# Fitting a nanobody to a bacterial clan AA aspartic protease

The starting design is a 124-residue nanobody (VHH) that sits against strands and neighboring loops of a bacterial clan AA aspartic protease. Every structure and every shift in binding described here comes from a computer model, not from measurement.

Target sequence, possibly a single domain: MQGIIDKNLVPKIQGVFVVGRKNWIPLDTVLDTGFNDEFCLPRKYFDECDLRFVGTDKYVLANGATVTEAIYLGTIVIDNTLLTALVSLTDDHKALIGTRLLDGKIATLDFKTYEVIVEE

Starting nanobody: DVQLVESGGGLVQPGGSLRLSCAYSGSISSKFIIDWYRQAPGKERELVAGILHRGRNYADSTNYADSVKGRFTISRDSAKNTVYLQMNSLKPEDTAVYYCNADVIRSGKRYTYWGQGTQVTVSS

This is the structural model for those sequences.
């Protein structure tokens, strides 16, 4: 997979989609090394996709509150290839690729050329 | 391939308990979902309980149909490669064939497997 580092120094991956009921939905996608799961989808696309609920995560916020997050099984497209992934939802407009999809790969963030390359 | 073998079904009185087992073998990944479904005569197959395994760094995540919450417990023994469905406070409405289902995710591809089913009958 490949992409660019944008004007705000955010690493982006190009050509990422979620598979919807009618079509592939293009996603503005961040490569986020601080996101330690697989994929995060903007909630506004939820009703257009056949996402299967498969469980929850619980985590504790700094103030001690517990948050429960739903986990779904869905299909994304990266490099024109269908990939079954575990998907969480966000209220942000950008999707995230997390470190679980980078595991076993080499990710290069080149802040001289503003290129992002992920290779086997 | 993955093989699923169900056991533990039988006849039980209302209020009784049964423990179903689903032994899984073969090529299984670090990411899989094992579900129990049931199908009563003349009804569609329905999800009863599920367990998601994402790897060593995550606790398994479980979910239940509303009709069985508080009565049924799904668990996994990784040493035995077995998923259990503990069914307590059984009702005649729980009478069905119970199926084990696995979705194994390997290299981003999803592979689905079904067991043969085991009969559970709750009757006086």

Residues are numbered sequentially along each chain, not by an antibody scheme. The binder forms salt bridges from K31 to target E38, from R54 to target D57, and from both D35 and D103 to target R52. Its I33 and L52 rest on target V54, its Y58 reaches target N36, D37 and R100, and its CDR3 loop runs past target L73 and T84. Each mutant is built from, and compared with, the best design so far, called the template.

## 1. What does I105T/G108L do in CDR3?

Predicted affinity decreases sharply, and the template stays. Binder I105 rests against target T84, while G108 forms a backbone hydrogen bond with it. Threonine offers less nonpolar surface and leucine adds bulk, but the model cannot place this mutant reliably, so neither change can be singled out.

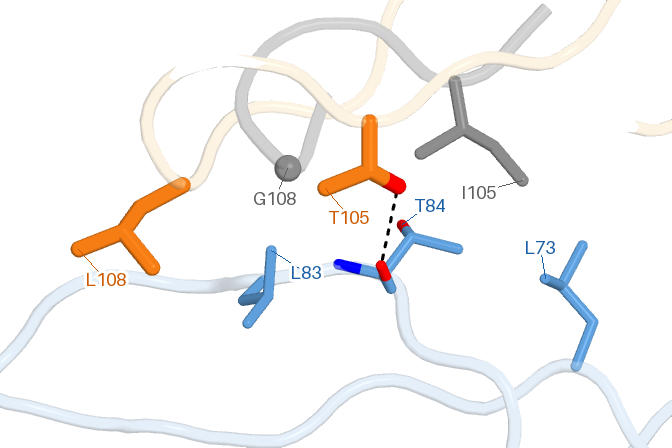
I105T/G108L near target L73, L83 and T84, with old side chains in gray, new ones in orange and target residues in blue. In every panel, a dashed line is a polar contact in that particular model; the text follows the consensus of the predictions, so the two can differ.

## 2. How does I33V/N101Y fare?

It comes out ahead in the prediction and becomes the template. In CDR1, the smaller V33 keeps the contact with target V54. In CDR3, N101 only grazes target R52, whereas Y101 lies against it, as aromatic rings often do with arginine. Binder D103 and I105 also gain contact with target L73. The fit seems closer, though the changes share the credit.

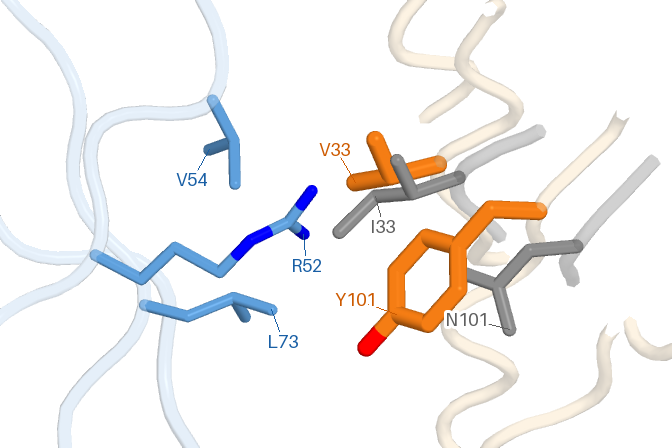
I33V/N101Y beside target R52, V54 and L73.

## 3. What follows from V33Y/D35P in CDR1?

The pair is computed to be unfavorable. Binder Y33 still touches target V54, but proline has no charge to sustain the salt bridge from position 35 to target R52. The nanobody shifts, and its Y58 trades hydrogen bonds to target N36 and D37 for one to target D103. The lost bridge and the bulkier ring are both plausible causes.

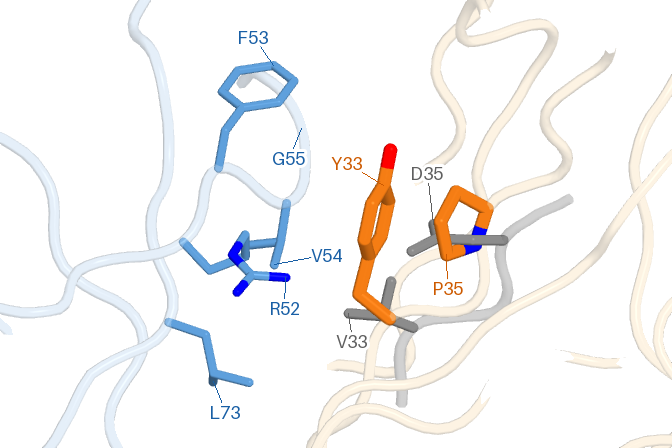
V33Y/D35P with target R52, V54 and L73.

## 4. What happens with D103N alone?

The mutant scores below the template in the model. Asparagine is about the size of aspartate and still meets target L73, but it is neutral, and this CDR3 salt bridge to target R52 disappears. The binder moves, with its K31 leaving target E38 for D37 and D57. Since this is the only change, the negative charge probably helps hold the nanobody in position.

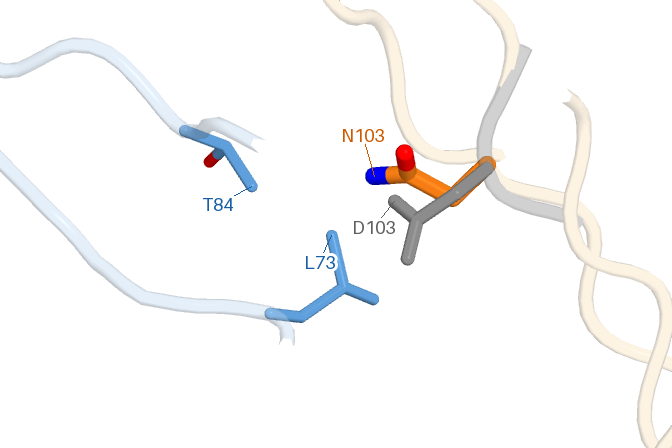
D103N near target L73 and T84, with the old binder laid onto the new pose.

## 5. Where does V33I/K109E land?

It comes out behind in the prediction. Restoring the binder's original I33 adds target L73 to the contact with V54, yet binder Y101 loses its hold on target R52. In CDR3, K109 only brushes target T84, and E109 has no lasting partner. The longer isoleucine may disturb its neighbors, although the charge reversal could also matter.

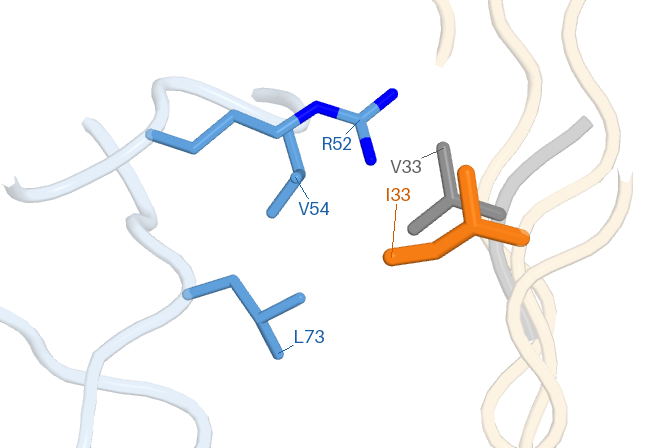
V33I among target R52, V54 and L73.

## 6. What is the effect of K31I/R110L?

The predicted effect is negative. In CDR1, I31 preserves the contact with target L86 but gives up the salt bridge to E38. In CDR3, L110 stays on target T84, loses L73 and removes a positive charge near R52. Binder Y58 also loses a hydrogen bond to target R100. Easing repulsion should help, so the missing bridge is the likelier cost.

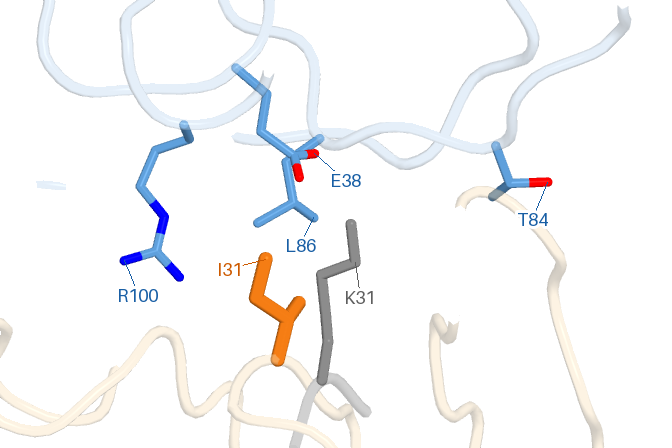
K31I with target E38, L86 and R100.

## 7. How does K31Q/Y101W compare?

It scores far below the template, with no dependable modelled complex. Glutamine cannot reproduce the charge pairing of binder K31 with target E38, and tryptophan puts a larger ring where binder Y101 meets target R52. Either could contribute, but there are no trustworthy new contacts to check.

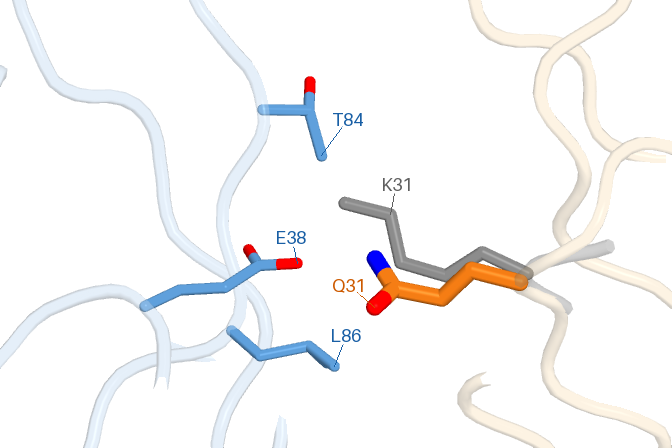
K31Q near target E38, T84 and L86, with the mutant laid onto the earlier design's pose.

## 8. What comes of L52I/Y101H?

The pair is computed to be strongly unfavorable, and its placement is uncertain. Binder L52, in CDR2, fits against a nonpolar patch of target V54, I71 and L86. Isoleucine branches closer to the backbone and may fit differently, while histidine offers target R52 a smaller, more polar ring than binder Y101. Their effects cannot be separated.

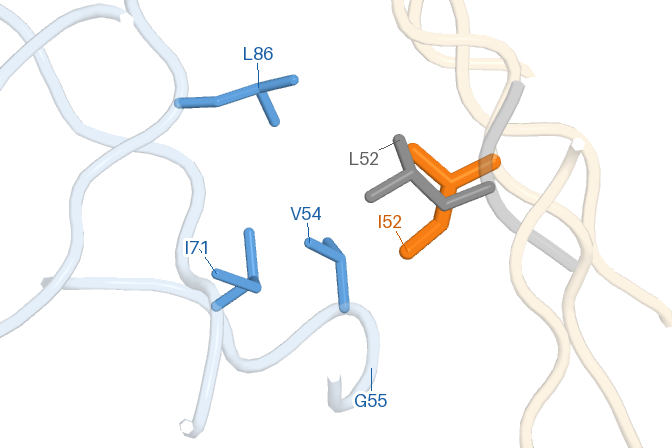
L52I against target V54, I71 and L86.

## 9. What does G108Y do on its own?

Predicted affinity increases, and this mutant becomes the template. Binder G108 offers only a backbone hydrogen bond to target T84. Tyrosine keeps it, lays its ring against target L83, T84 and L101, and hydrogen-bonds to the backbone of target R100.

A nonpolar ring with a polar tip seems well matched to this site, enough to outweigh binder Y101 loosening from target R52. The position evidently has room for a large side chain, so bulk alone is unlikely to explain the first mutant's result.

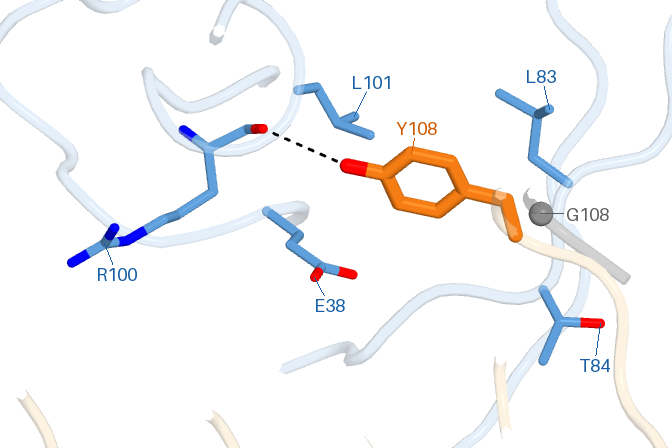
G108Y with target L83, T84, R100 and L101.

## 10. How does the model rate S29G/K109I?

It scores above the template and replaces it. Binder position 29, in CDR1, has no persistent target contact as serine or glycine, and I109 lacks even the faint touch of K109 on target T84. The contacts do not explain this gain.

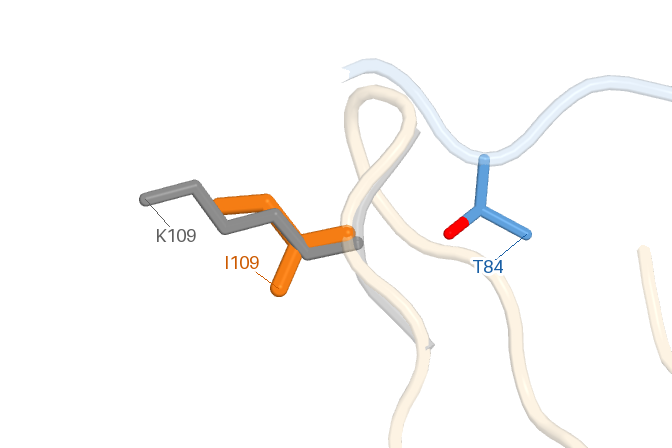
K109I near target T84.

## 11. What about D35S/L52Y?

The predicted effect is strongly negative, and the model finds no convincing placement. Serine removes the charge that pairs binder D35 with target R52. Tyrosine may also crowd the spot where binder L52 meets target V54 and I71. With two interface contacts altered together, the cause stays open.

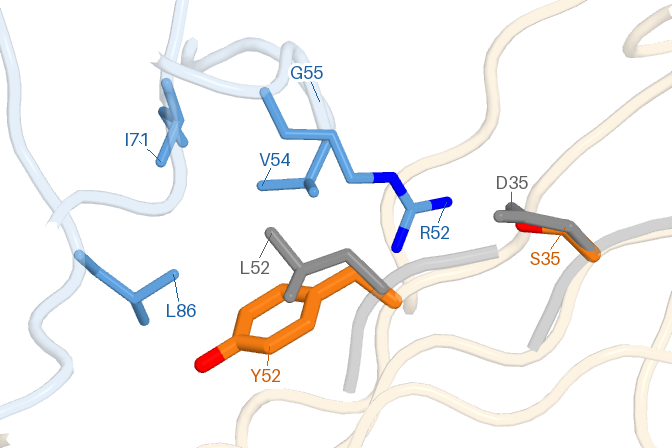
D35S/L52Y near target R52, V54 and I71, with the mutant laid onto the earlier design's pose.

## 12. How does D35E/D103P turn out?

It comes out far behind in the prediction, without a reliable binding arrangement. Both binder aspartates form salt bridges with target R52. Glutamate keeps the charge at 35 but lengthens its reach, while proline removes the charge at 103 and constrains the backbone. Disrupting the pair is a likely explanation, though glutamate alone remains untested.

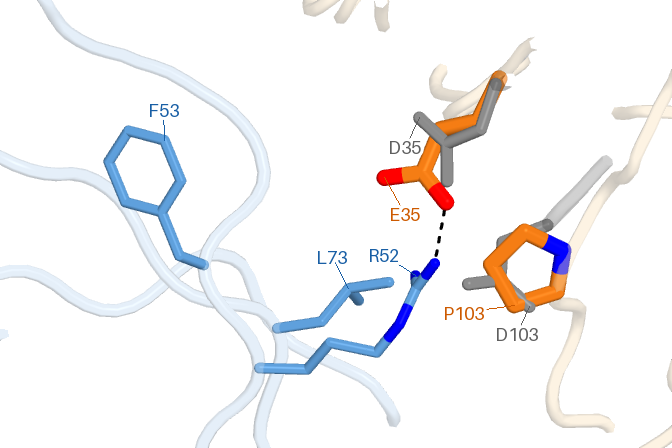
D35E/D103P around target R52, F53 and L73.

## 13. Where does R54P/Y101F leave the design?

Predicted affinity decreases steeply, and the docking is uncertain. Binder R54 bridges to target D57 and leans on L86; proline loses that charge and reach and may reshape CDR2. Phenylalanine merely removes the hydroxyl from binder Y101, near target R52. Proline looks the more disruptive change, but it is not tested separately.

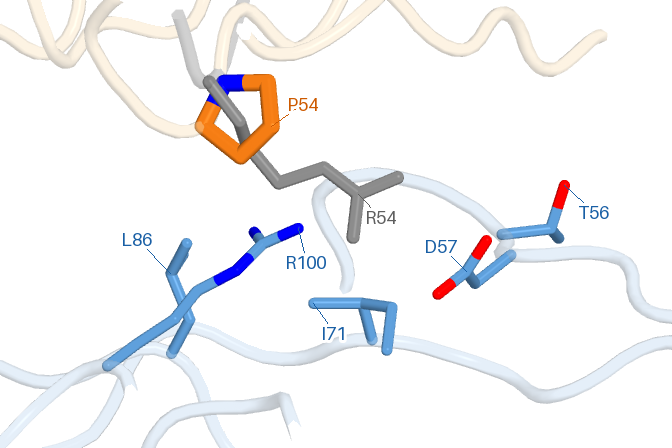
R54P near target D57, L86 and R100.

## 14. What results from D35Y/Y108H?

The combination is computed to be highly unfavorable. Binder Y35 touches and hydrogen-bonds to target R52 in place of the salt bridge, and binder Y37 adds another hydrogen bond there. H108 keeps target L83 and the backbone bond to T84 but misses L101 and the R100 backbone. The new neutral contacts apparently cannot make up for the combined losses.

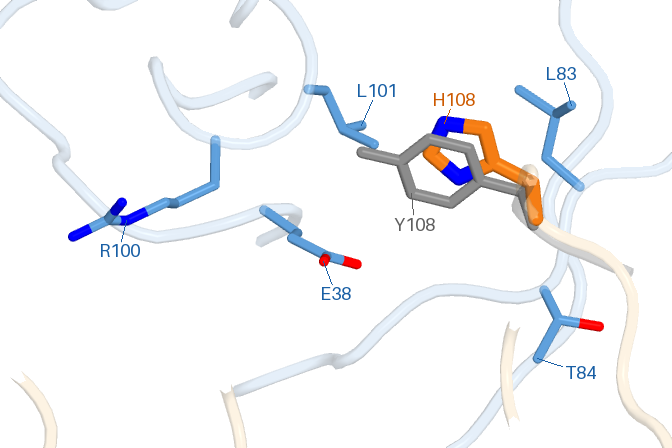
Y108H with target L83, T84, R100 and L101.

## 15. How does N57G/R110L perform?

The predicted effect is positive, making this the new template. Binder L110 keeps the contact with target T84 without holding a positive charge near R52. In CDR2, position 57 still only skims target R100, but binder R56 gains a hydrogen bond to R100 through the backbone and binder Y58 settles against it.

Reduced repulsion and a more flexible CDR2 may both help. The result also points toward K31I as the liability in mutant 6, although the templates differ.

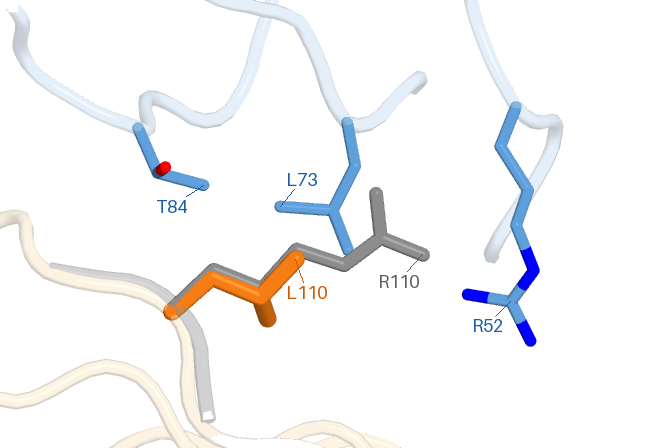
R110L beside target R52, L73 and T84.

## 16. What does Y101W/Y108E bring?

In the model, it scores below the template. Binder Y101 has only a faint contact with target R52, and W101 has no regular partner. Like histidine, E108 retains target L83 and the backbone bond to T84 but loses L101 and the R100 backbone. That shared loss suggests tyrosine's reach matters, though neither replacement is tested alone.

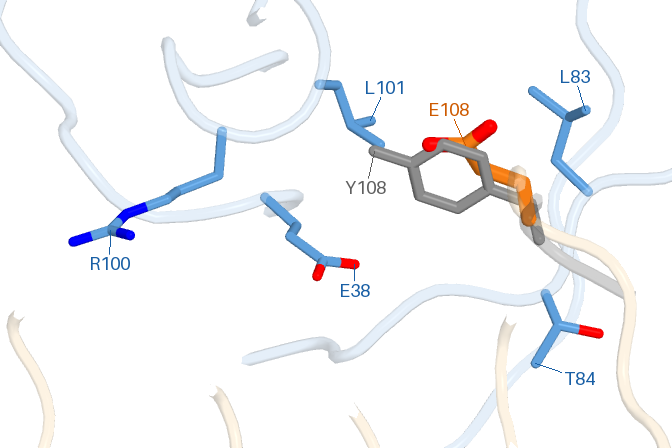
Y108E with target L83, T84, R100 and L101.

## 17. What is the outcome of V33G/R56E?

The mutant comes out well behind in the prediction, by a large margin and with no trustworthy pose. Glycine removes the side chain that binder V33 sets against target V54. Binder R56 bonds to target R100 through the backbone, which glutamate could in principle preserve, but the charge reversal may alter CDR2. Either change could be responsible.

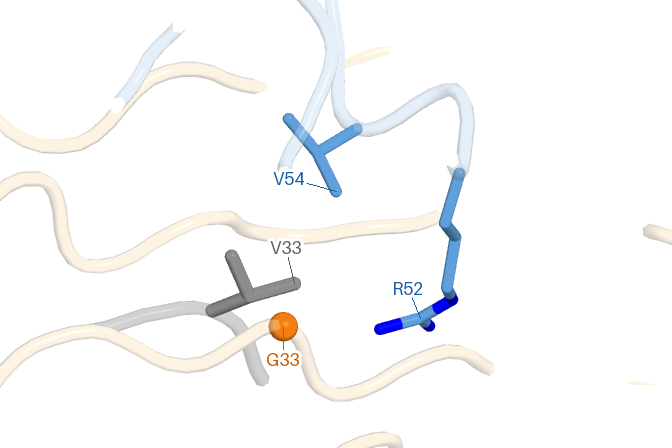
V33G near target R52 and V54.

## Which design leads, and what does this target want?

The best design is mutant 15, which carries S29G/I33V/N57G/N101Y/G108Y/K109I/R110L. It scores far above the start in the prediction, and its interface is modelled with confidence.

Final nanobody: DVQLVESGGGLVQPGGSLRLSCAYSGSIGSKFVIDWYRQAPGKERELVAGILHRGRGYADSTNYADSVKGRFTISRDSAKNTVYLQMNSLKPEDTAVYYCYADVIRSYILYTYWGQGTQVTVSS

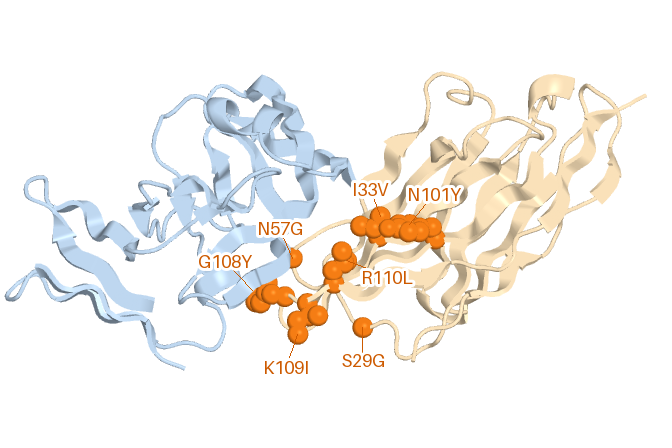
The final complex, with the target in pale blue, the binder in pale orange and side chains that differ from the start as orange spheres.

The predictions favor complementary charges: binder D35 and D103 around target R52, K31 opposite target E38, and R54 opposite target D57. Only the charge at 103 is tested in isolation, but every mutant that alters one of these positions falls behind.

Between those bridges, they favor modest nonpolar side chains, with binder V33 and L52 on target V54, I105 on target L73 and L110 on target T84. Binder Y58 hydrogen-bonds to target D37 and R100. The clearest single gain is binder Y108, which covers target L83 and L101 and bonds to the R100 backbone while keeping its own backbone paired with T84.

The predictions argue against neutralizing the salt bridges and, less firmly because the changes come in pairs, against prolines at contact positions, glycine or a large ring at binder position 33, replacing binder L52 or Y108, and keeping a positive charge near target R52.